The target was cytochrome C from Desulfuromonadales.

Target sequence: MNKSILFFSLFFLLAVQGQANEAPSLSLGKTLFESTELGSKGKSCQTCHSQGKGLDMIGDFNDEELKDIINACLRDALGGKLISVESQEMVALLAYVRKFQKR

Starting nanobody (the binder, numbered sequentially along its chain): QVQLVESGGGLVQAGGSLRLSCAASGRTRGISKMGWFRQAPGKEREFVAVVAVFSDWTDYAHSVKGRFTISRDNAKNTVYLQMNSLKPEDTAVYYCAVTYYRSLTSEPDYWGQGTQVTVSS

The predicted pose of the binder on its target:
Amino acid sequence: MNKSILFFSLFFLLAVQGQANEAPSLSLGKTLFESTELGSKGKSCQTCHSQGKGLDMIGDFNDEELKDIINACLRDALGGKLISVESQEMVALLAYVRKFQKR
Amino acid sequence: QVQLVESGGGLVQAGGSLRLSCAASGRTRGISKMGWFRQAPGKEREFVAVVAVFSDWTDYAHSVKGRFTISRDNAKNTVYLQMNSLKPEDTAVYYCAVTYYRSLTSEPDYWGQGTQVTVSS
Repeated sequence: MNKSILFFSLFFLLAVQGQANEAPSLSLGKTLFESTELGSKGKSCQTCHSQGKGLDMIGDFNDEELKDIINACLRDALGGKLISVESQEMVALLAYVRKFQKR
Repeated sequence: QVQLVESGGGLVQAGGSLRLSCAASGRTRGISKMGWFRQAPGKEREFVAVVAVFSDWTDYAHSVKGRFTISRDNAKNTVYLQMNSLKPEDTAVYYCAVTYYRSLTSEPDYWGQGTQVTVSS
């Protein structure tokens, strides 16, 4: 006669939800816009674009184009590395920069 | 493709001035910056000046700061180089260059044919 011993492991691992998504943050976008740490030249986006100076024409560009333009300015003016166009950082920067758009 | 047409080169006495122009046509959407390089006989091509299309950002080679001024007219896709206080060392072929915003580097993507600037002493 075989008696099966049922061991139910009662270890309920609390599933730590991995970070599925972080919504774009205007606060993060502002922090990145003002940061002098994005590049090697000690400058920020705000150094050239304080109070949105020169950004009123960005309504001519879709989001994909504007992300590439942001990366070009980061590369050239700040001496920084390109930011992934899908990153939270890029999405936040884009959202913040769009606040200066006048259409 | 993009076409780059330089003009304004020539012969000038030391201490004089010249204004170079470069007009871009054809594929001009997506140009992120326009600038100037130069090449003297027997030397490597060197950076002179650049201006961004999407901001007021400019940069200059140390050897020309305070003497040369770059500017742009975005409506005409044209960049200008005002060269003042010219020295014989400024003698070179001057090349217009453009970089697109999708380029992976800051290096130029396209070059003009060049215009000769000769500064006599």

All structures and effects on binding were computed, with each call resting on a predicted interface rather than a measurement.

## Trial 1

The thing to know about S32V+Y101P is that it left the predicted interaction with the target essentially alone. In CDR1, V32 traded serine's hydrogen bond to target R75 for packing against target I69. In CDR3, P101 lay against target D68 and I69 as tyrosine had, suggesting that this contact did not require an aromatic ring. The starting design remained the baseline.

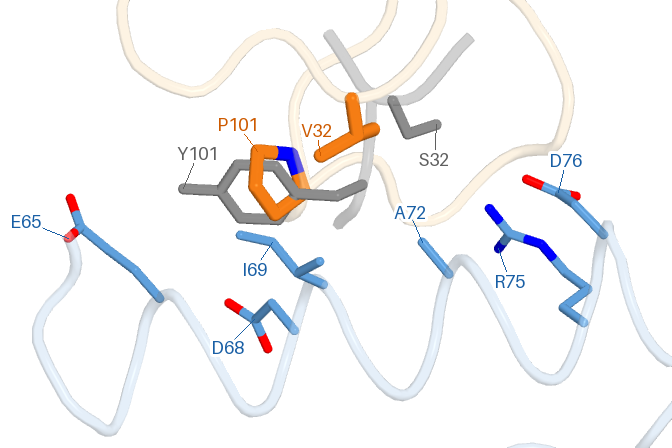
S32V+Y101P near target D68, I69 and R75, with old side chains in gray, new ones in orange and target residues in blue. In every panel, a dashed line is a polar contact in that particular model; only those that persist from model to model count as bonds in the text.

## Trial 2

Should Y101K+R102Y be adopted, the model indicated, the target would be held more weakly. Binder Y101 had rested on target D68 and I69, and binder R102 had formed a salt bridge with D68. The variant could not be placed reliably, so its contacts were unknown. Losing the charge pair was a plausible cause, but the two mutations could not be separated. Both were dropped.

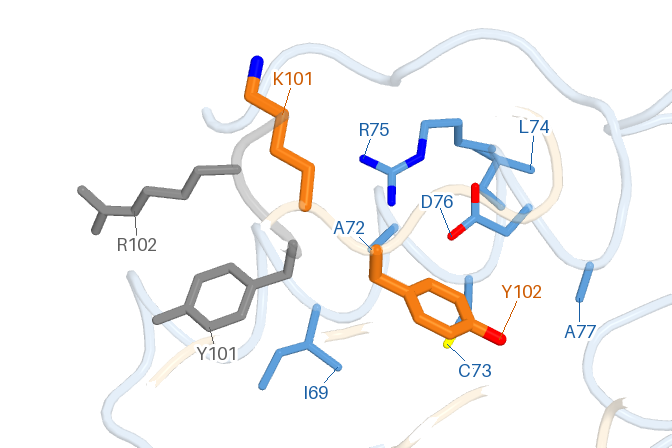
Y101K+R102Y laid onto the baseline's pose, near target I69, A72, R75 and D76.

## Trial 3

S55A+S106G — computed call: better. In CDR2, A55 only grazed target H49, as serine had. In CDR3, G106 gave up serine's hydrogen bond to target D76, and binder S32 also lost its bond to target R75. Meanwhile, binder Y101 gained packing and a hydrogen bond with target E65, which may have outweighed those losses. Neither mutation could be credited alone, and the pair entered the baseline.

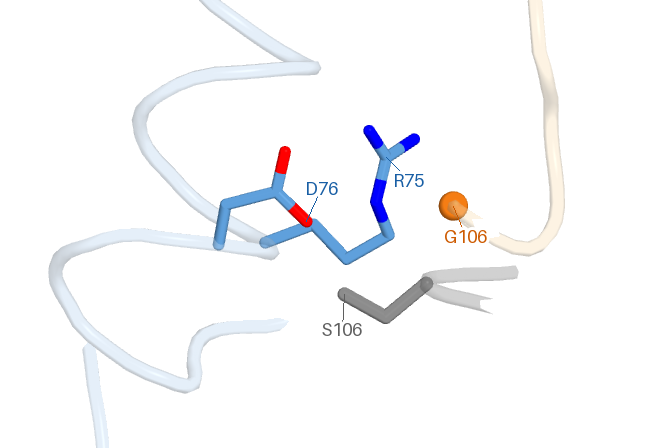
S106G beside target R75 and D76.

## Trial 4

With G30S made, recognition of the target was predicted to improve. Neither residue at this CDR1 position touched the target consistently, though binder R102 gained packing against target D68. Serine permits fewer backbone conformations than glycine and may have steadied the loop, but the contacts did not establish that. G30S was carried forward.

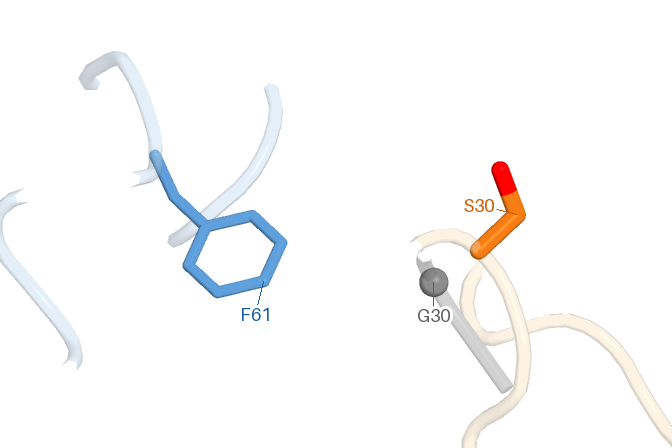
G30S with target F61.

## Trial 5

The main point about K33Y+T105Y was that it greatly weakened the predicted interaction. K33, in CDR1, had lain against target D76 and formed a salt bridge with it, despite the like charge of target R75 nearby. T105, in CDR3, had merely brushed R75. No dependable binding geometry emerged for the variant. Lost charge pairing or the bulk of either tyrosine could have been responsible, and the baseline stayed.

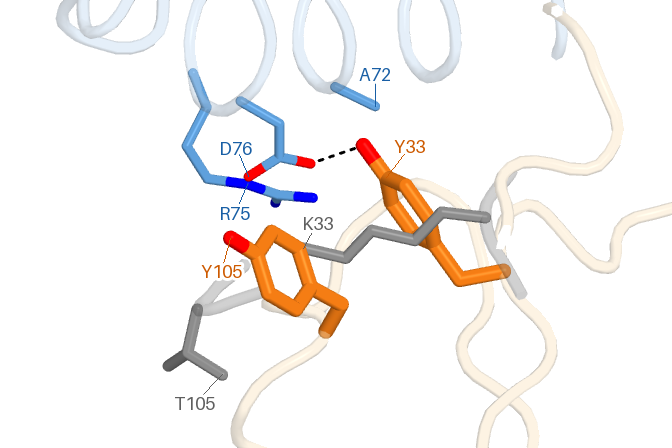
K33Y+T105Y near target A72, R75 and D76.

## Trial 6

With R102D adopted, the target was expected to be held more weakly. The binder's arginine had both packed against target D68 and paired with its charge, whereas aspartate hardly reached it. This single mutation set a short acidic side chain opposite another acid, which suggested that the site favored a long, positive one. R102 was retained.

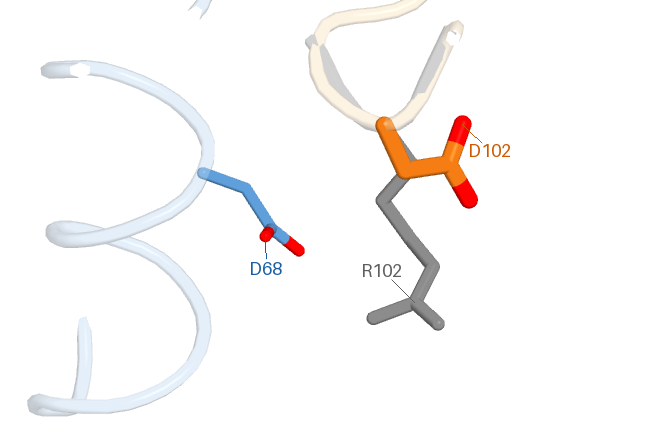
R102D opposite target D68.

## Trial 7

W57E+R102Y — predicted call: worse. W57, in CDR2, had covered target D76 and A77. Glutamate instead formed a salt bridge with target K43 and touched target C48. Binder Y102 still lay against target D68 but could not pair with its charge, and binder D56 lost a salt bridge to target K53. The new charge pair apparently did not repay these losses, and neither mutation was kept.

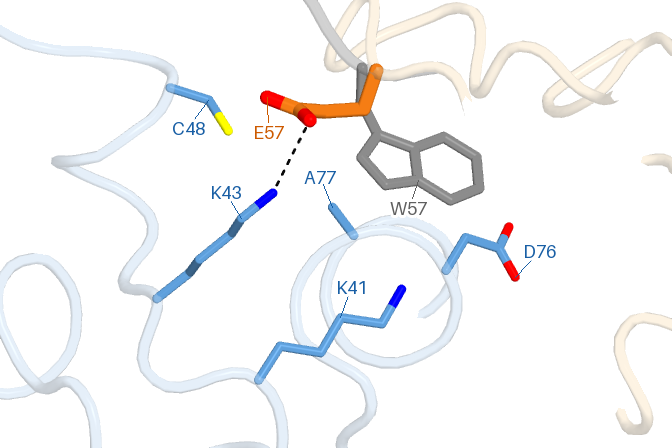
W57E among target K43, C48, D76 and A77.

## Trial 8

Once D56L was made, modelled recognition of the target deteriorated. The CDR2 aspartate had paired with target K53, while leucine found no lasting contact. Binder Y101 also shifted, leaving target E65 for packing on target A72 and a backbone hydrogen bond to target R75. The cost may have come from the lost charge, the rearrangement or both. D56 stayed.

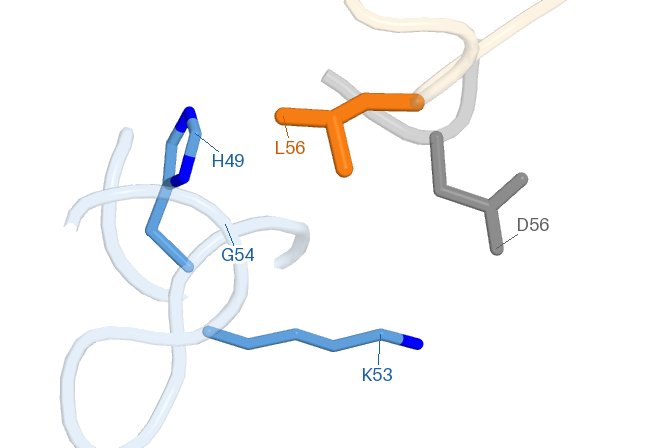
D56L near target H49, K53 and G54.

## Trial 9

What mattered about F54T+S103W was a large predicted weakening of the interaction. F54, in CDR2, had nestled against target M57, F61 and I69, and S103, in CDR3, had made a backbone hydrogen bond to target R75. The model could not settle on a placement for the variant. Threonine may have been too small and polar for that hydrophobic patch, or tryptophan too bulky at 103. The pair was discarded.

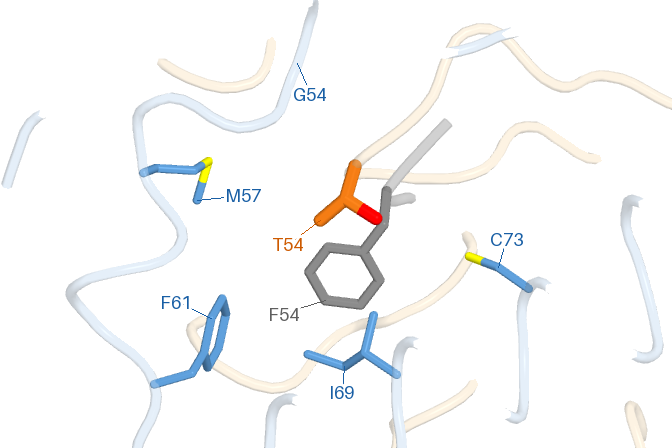
F54T near target M57, F61 and I69.

## Trial 10

Should F54W be adopted, the prediction ran, the target would be held far more weakly. Tryptophan still met target M57 and I69 but lost target F61, and binder Y101 slipped off target E65 while gaining a backbone hydrogen bond to target R75. Since this mutation came alone, it suggested that the patch needed a particular shape, which a larger aromatic ring did not supply. F54 was retained.

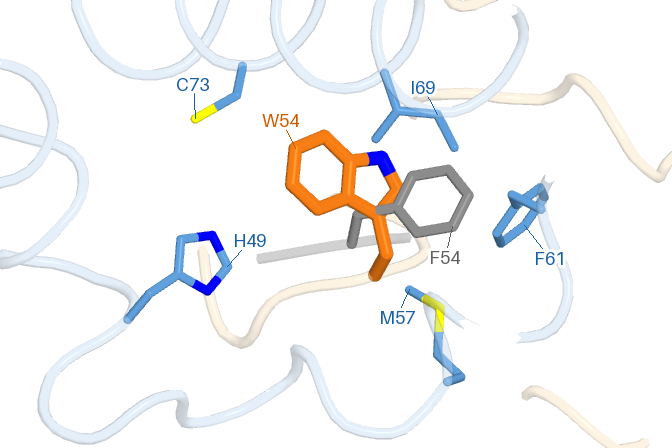
F54W near target M57, F61 and I69.

## Trial 11

Y101F+L104F — modelled call: worse. Lacking the hydroxyl, binder F101 kept target D68 and I69 but exchanged E65 for A72 and a backbone hydrogen bond to R75. F104, also in CDR3, only skimmed target R75 and L82, as leucine had. Binder S32 and Y100 gained hydrogen bonds to R75, but binder R29 lost its bond to the target D60 backbone, and binder D56 parted from target K53. The gains around R75 seemed not to compensate, so the baseline stood.

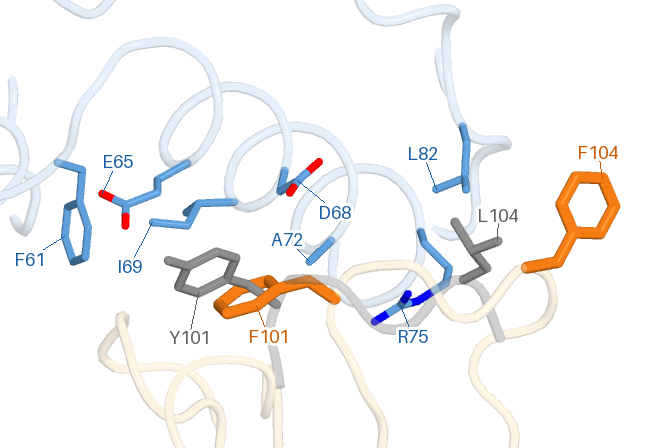
Y101F+L104F near target E65, D68, I69, R75 and L82.

## Trial 12

With T105G made, recognition of the target was expected to continue much as before. Both binder residues made only glancing contact with target R75, although neighboring L104 gained a backbone hydrogen bond to it. The threonine side chain therefore seemed to contribute little. With no clear gain, T105G was not carried forward.

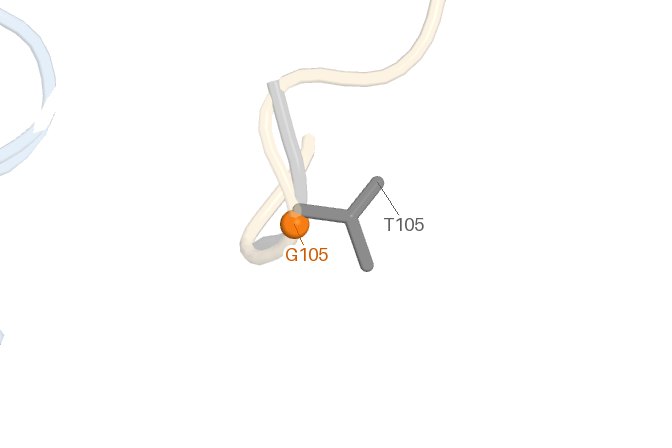
T105G, with no target residue close enough to be drawn.

## Trial 13

The key finding for R29D+K33Y was a much weaker predicted interaction. R29, in CDR1, had formed a salt bridge with target E65, lain against target F61 and hydrogen-bonded to the target D60 backbone. Binder K33 had paired with target D76. The variant's position on the target was too uncertain to read contacts from. Removing both positive charges, and adding an acid near E65, probably spoiled the match to this acidic surface. Both mutations were dropped.

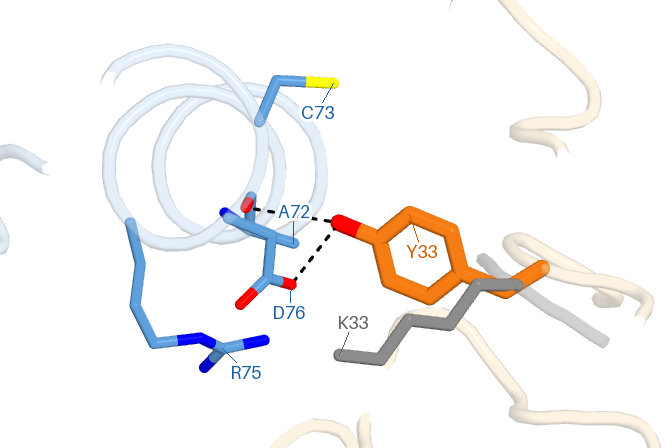
K33Y near target A72, R75 and D76.

## Trial 14

Adopting Y101G+L104E was computed to loosen the hold on the target. Binder G101 had no side chain to lay against target E65, D68 and I69, and made only a backbone hydrogen bond to R75. Binder E104 rested on target L82 without forming a salt bridge to R75. Binder S32 regained its bond to R75, while binder D56 lost target K53. The missing packing at 101 was a plausible cause, though not an isolated one. The baseline was unchanged.

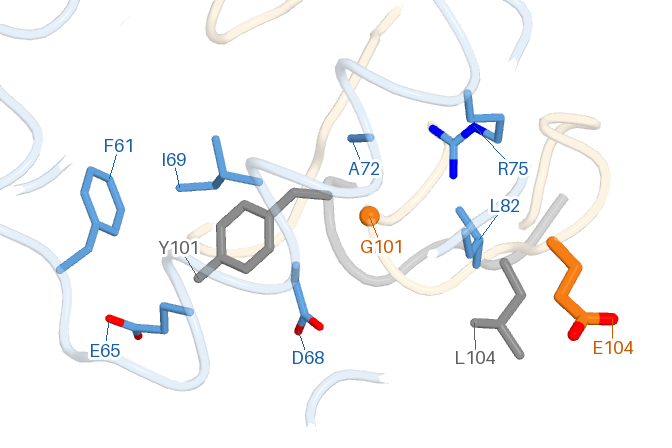
Y101G+L104E near target E65, D68, I69, R75 and L82.

## Trial 15

L104I — computed call: worse. The binder's leucine had lightly touched target R75 and L82, and isoleucine packed more definitely against L82, so the contacts did not explain the decline. Branching closer to the backbone may have suited the loop less well. L104 was kept.

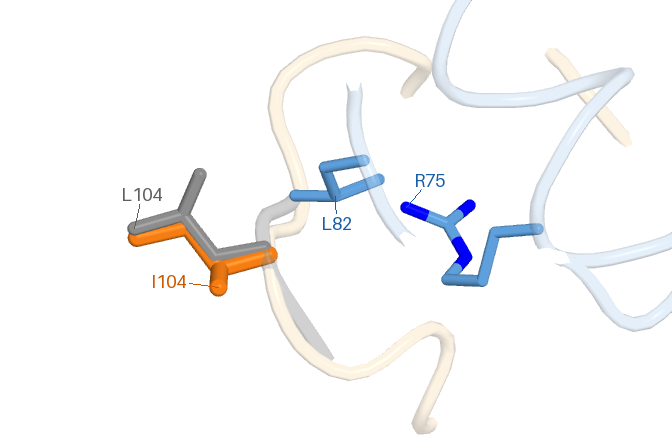
L104I near target R75 and L82.

## Trial 16

With A52G+G106S made, predicted recognition of the target improved. Position 52, in CDR2, had no stable target contact before or after, and the restored S106 only grazed target R75 and D76. Elsewhere, binder A55 settled against target C48, binder T105 gained a backbone hydrogen bond to R75, and binder K33 no longer sat close to R75's like charge. Binder D56 lost target K53, so that salt bridge appeared dispensable here. The loops may have reseated, though neither mutation could be credited alone. Both were kept.

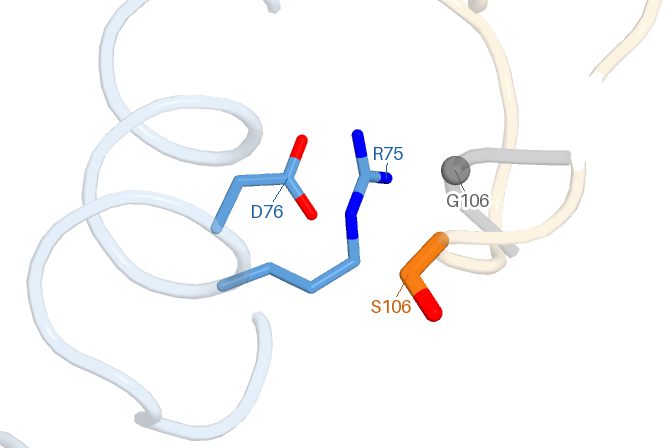
G106S beside target R75 and D76.

## The resulting design

The best design came from trial 16 and carried G30S+A52G+S55A, with position 106 back at its original serine. It was predicted to bind far better than the start, with a confidently modelled interface.

Final sequence: QVQLVESGGGLVQAGGSLRLSCAASGRTRSISKMGWFRQAPGKEREFVAVVGVFADWTDYAHSVKGRFTISRDNAKNTVYLQMNSLKPEDTAVYYCAVTYYRSLTSEPDYWGQGTQVTVSS

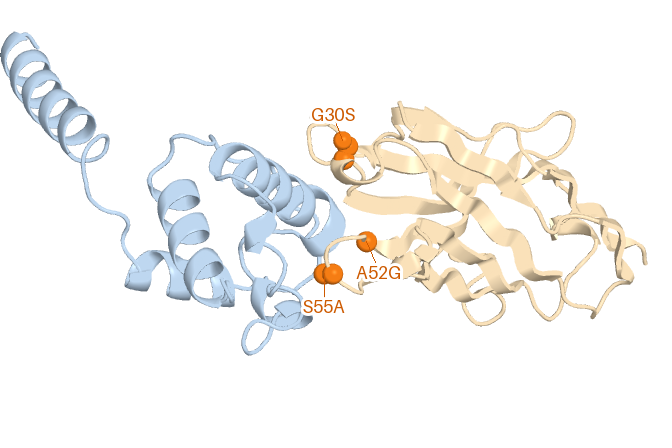
The whole final complex, with the target in pale blue, the binder in pale orange and side chains that differ from the start as orange spheres.

## What the predictions favored

The predictions favored positive binder side chains facing the target's helical acids: R29 at E65, K33 at D76 and R102 at D68. Only R102 was tested alone. They also favored aromatic packing, with binder F54 on target M57, F61 and I69, W57 on D76 and A77, and Y101 on E65, D68 and I69. Proline was tolerated at 101 alongside S32V in the starting design.

Around this core, binder S103 and T105 made backbone hydrogen bonds to target R75, L104 met target L82, and the small A55 met target C48. The predicted gains came from exchanges among glycine, alanine and serine at positions with little direct contact.

The changes to avoid were reversing the charge at 102, enlarging F54, and making D56L or L104I. Pairs that removed a positive anchor or replaced W57 also fared worse. A new contact, particularly to target R75, was not by itself a sign of stronger predicted binding.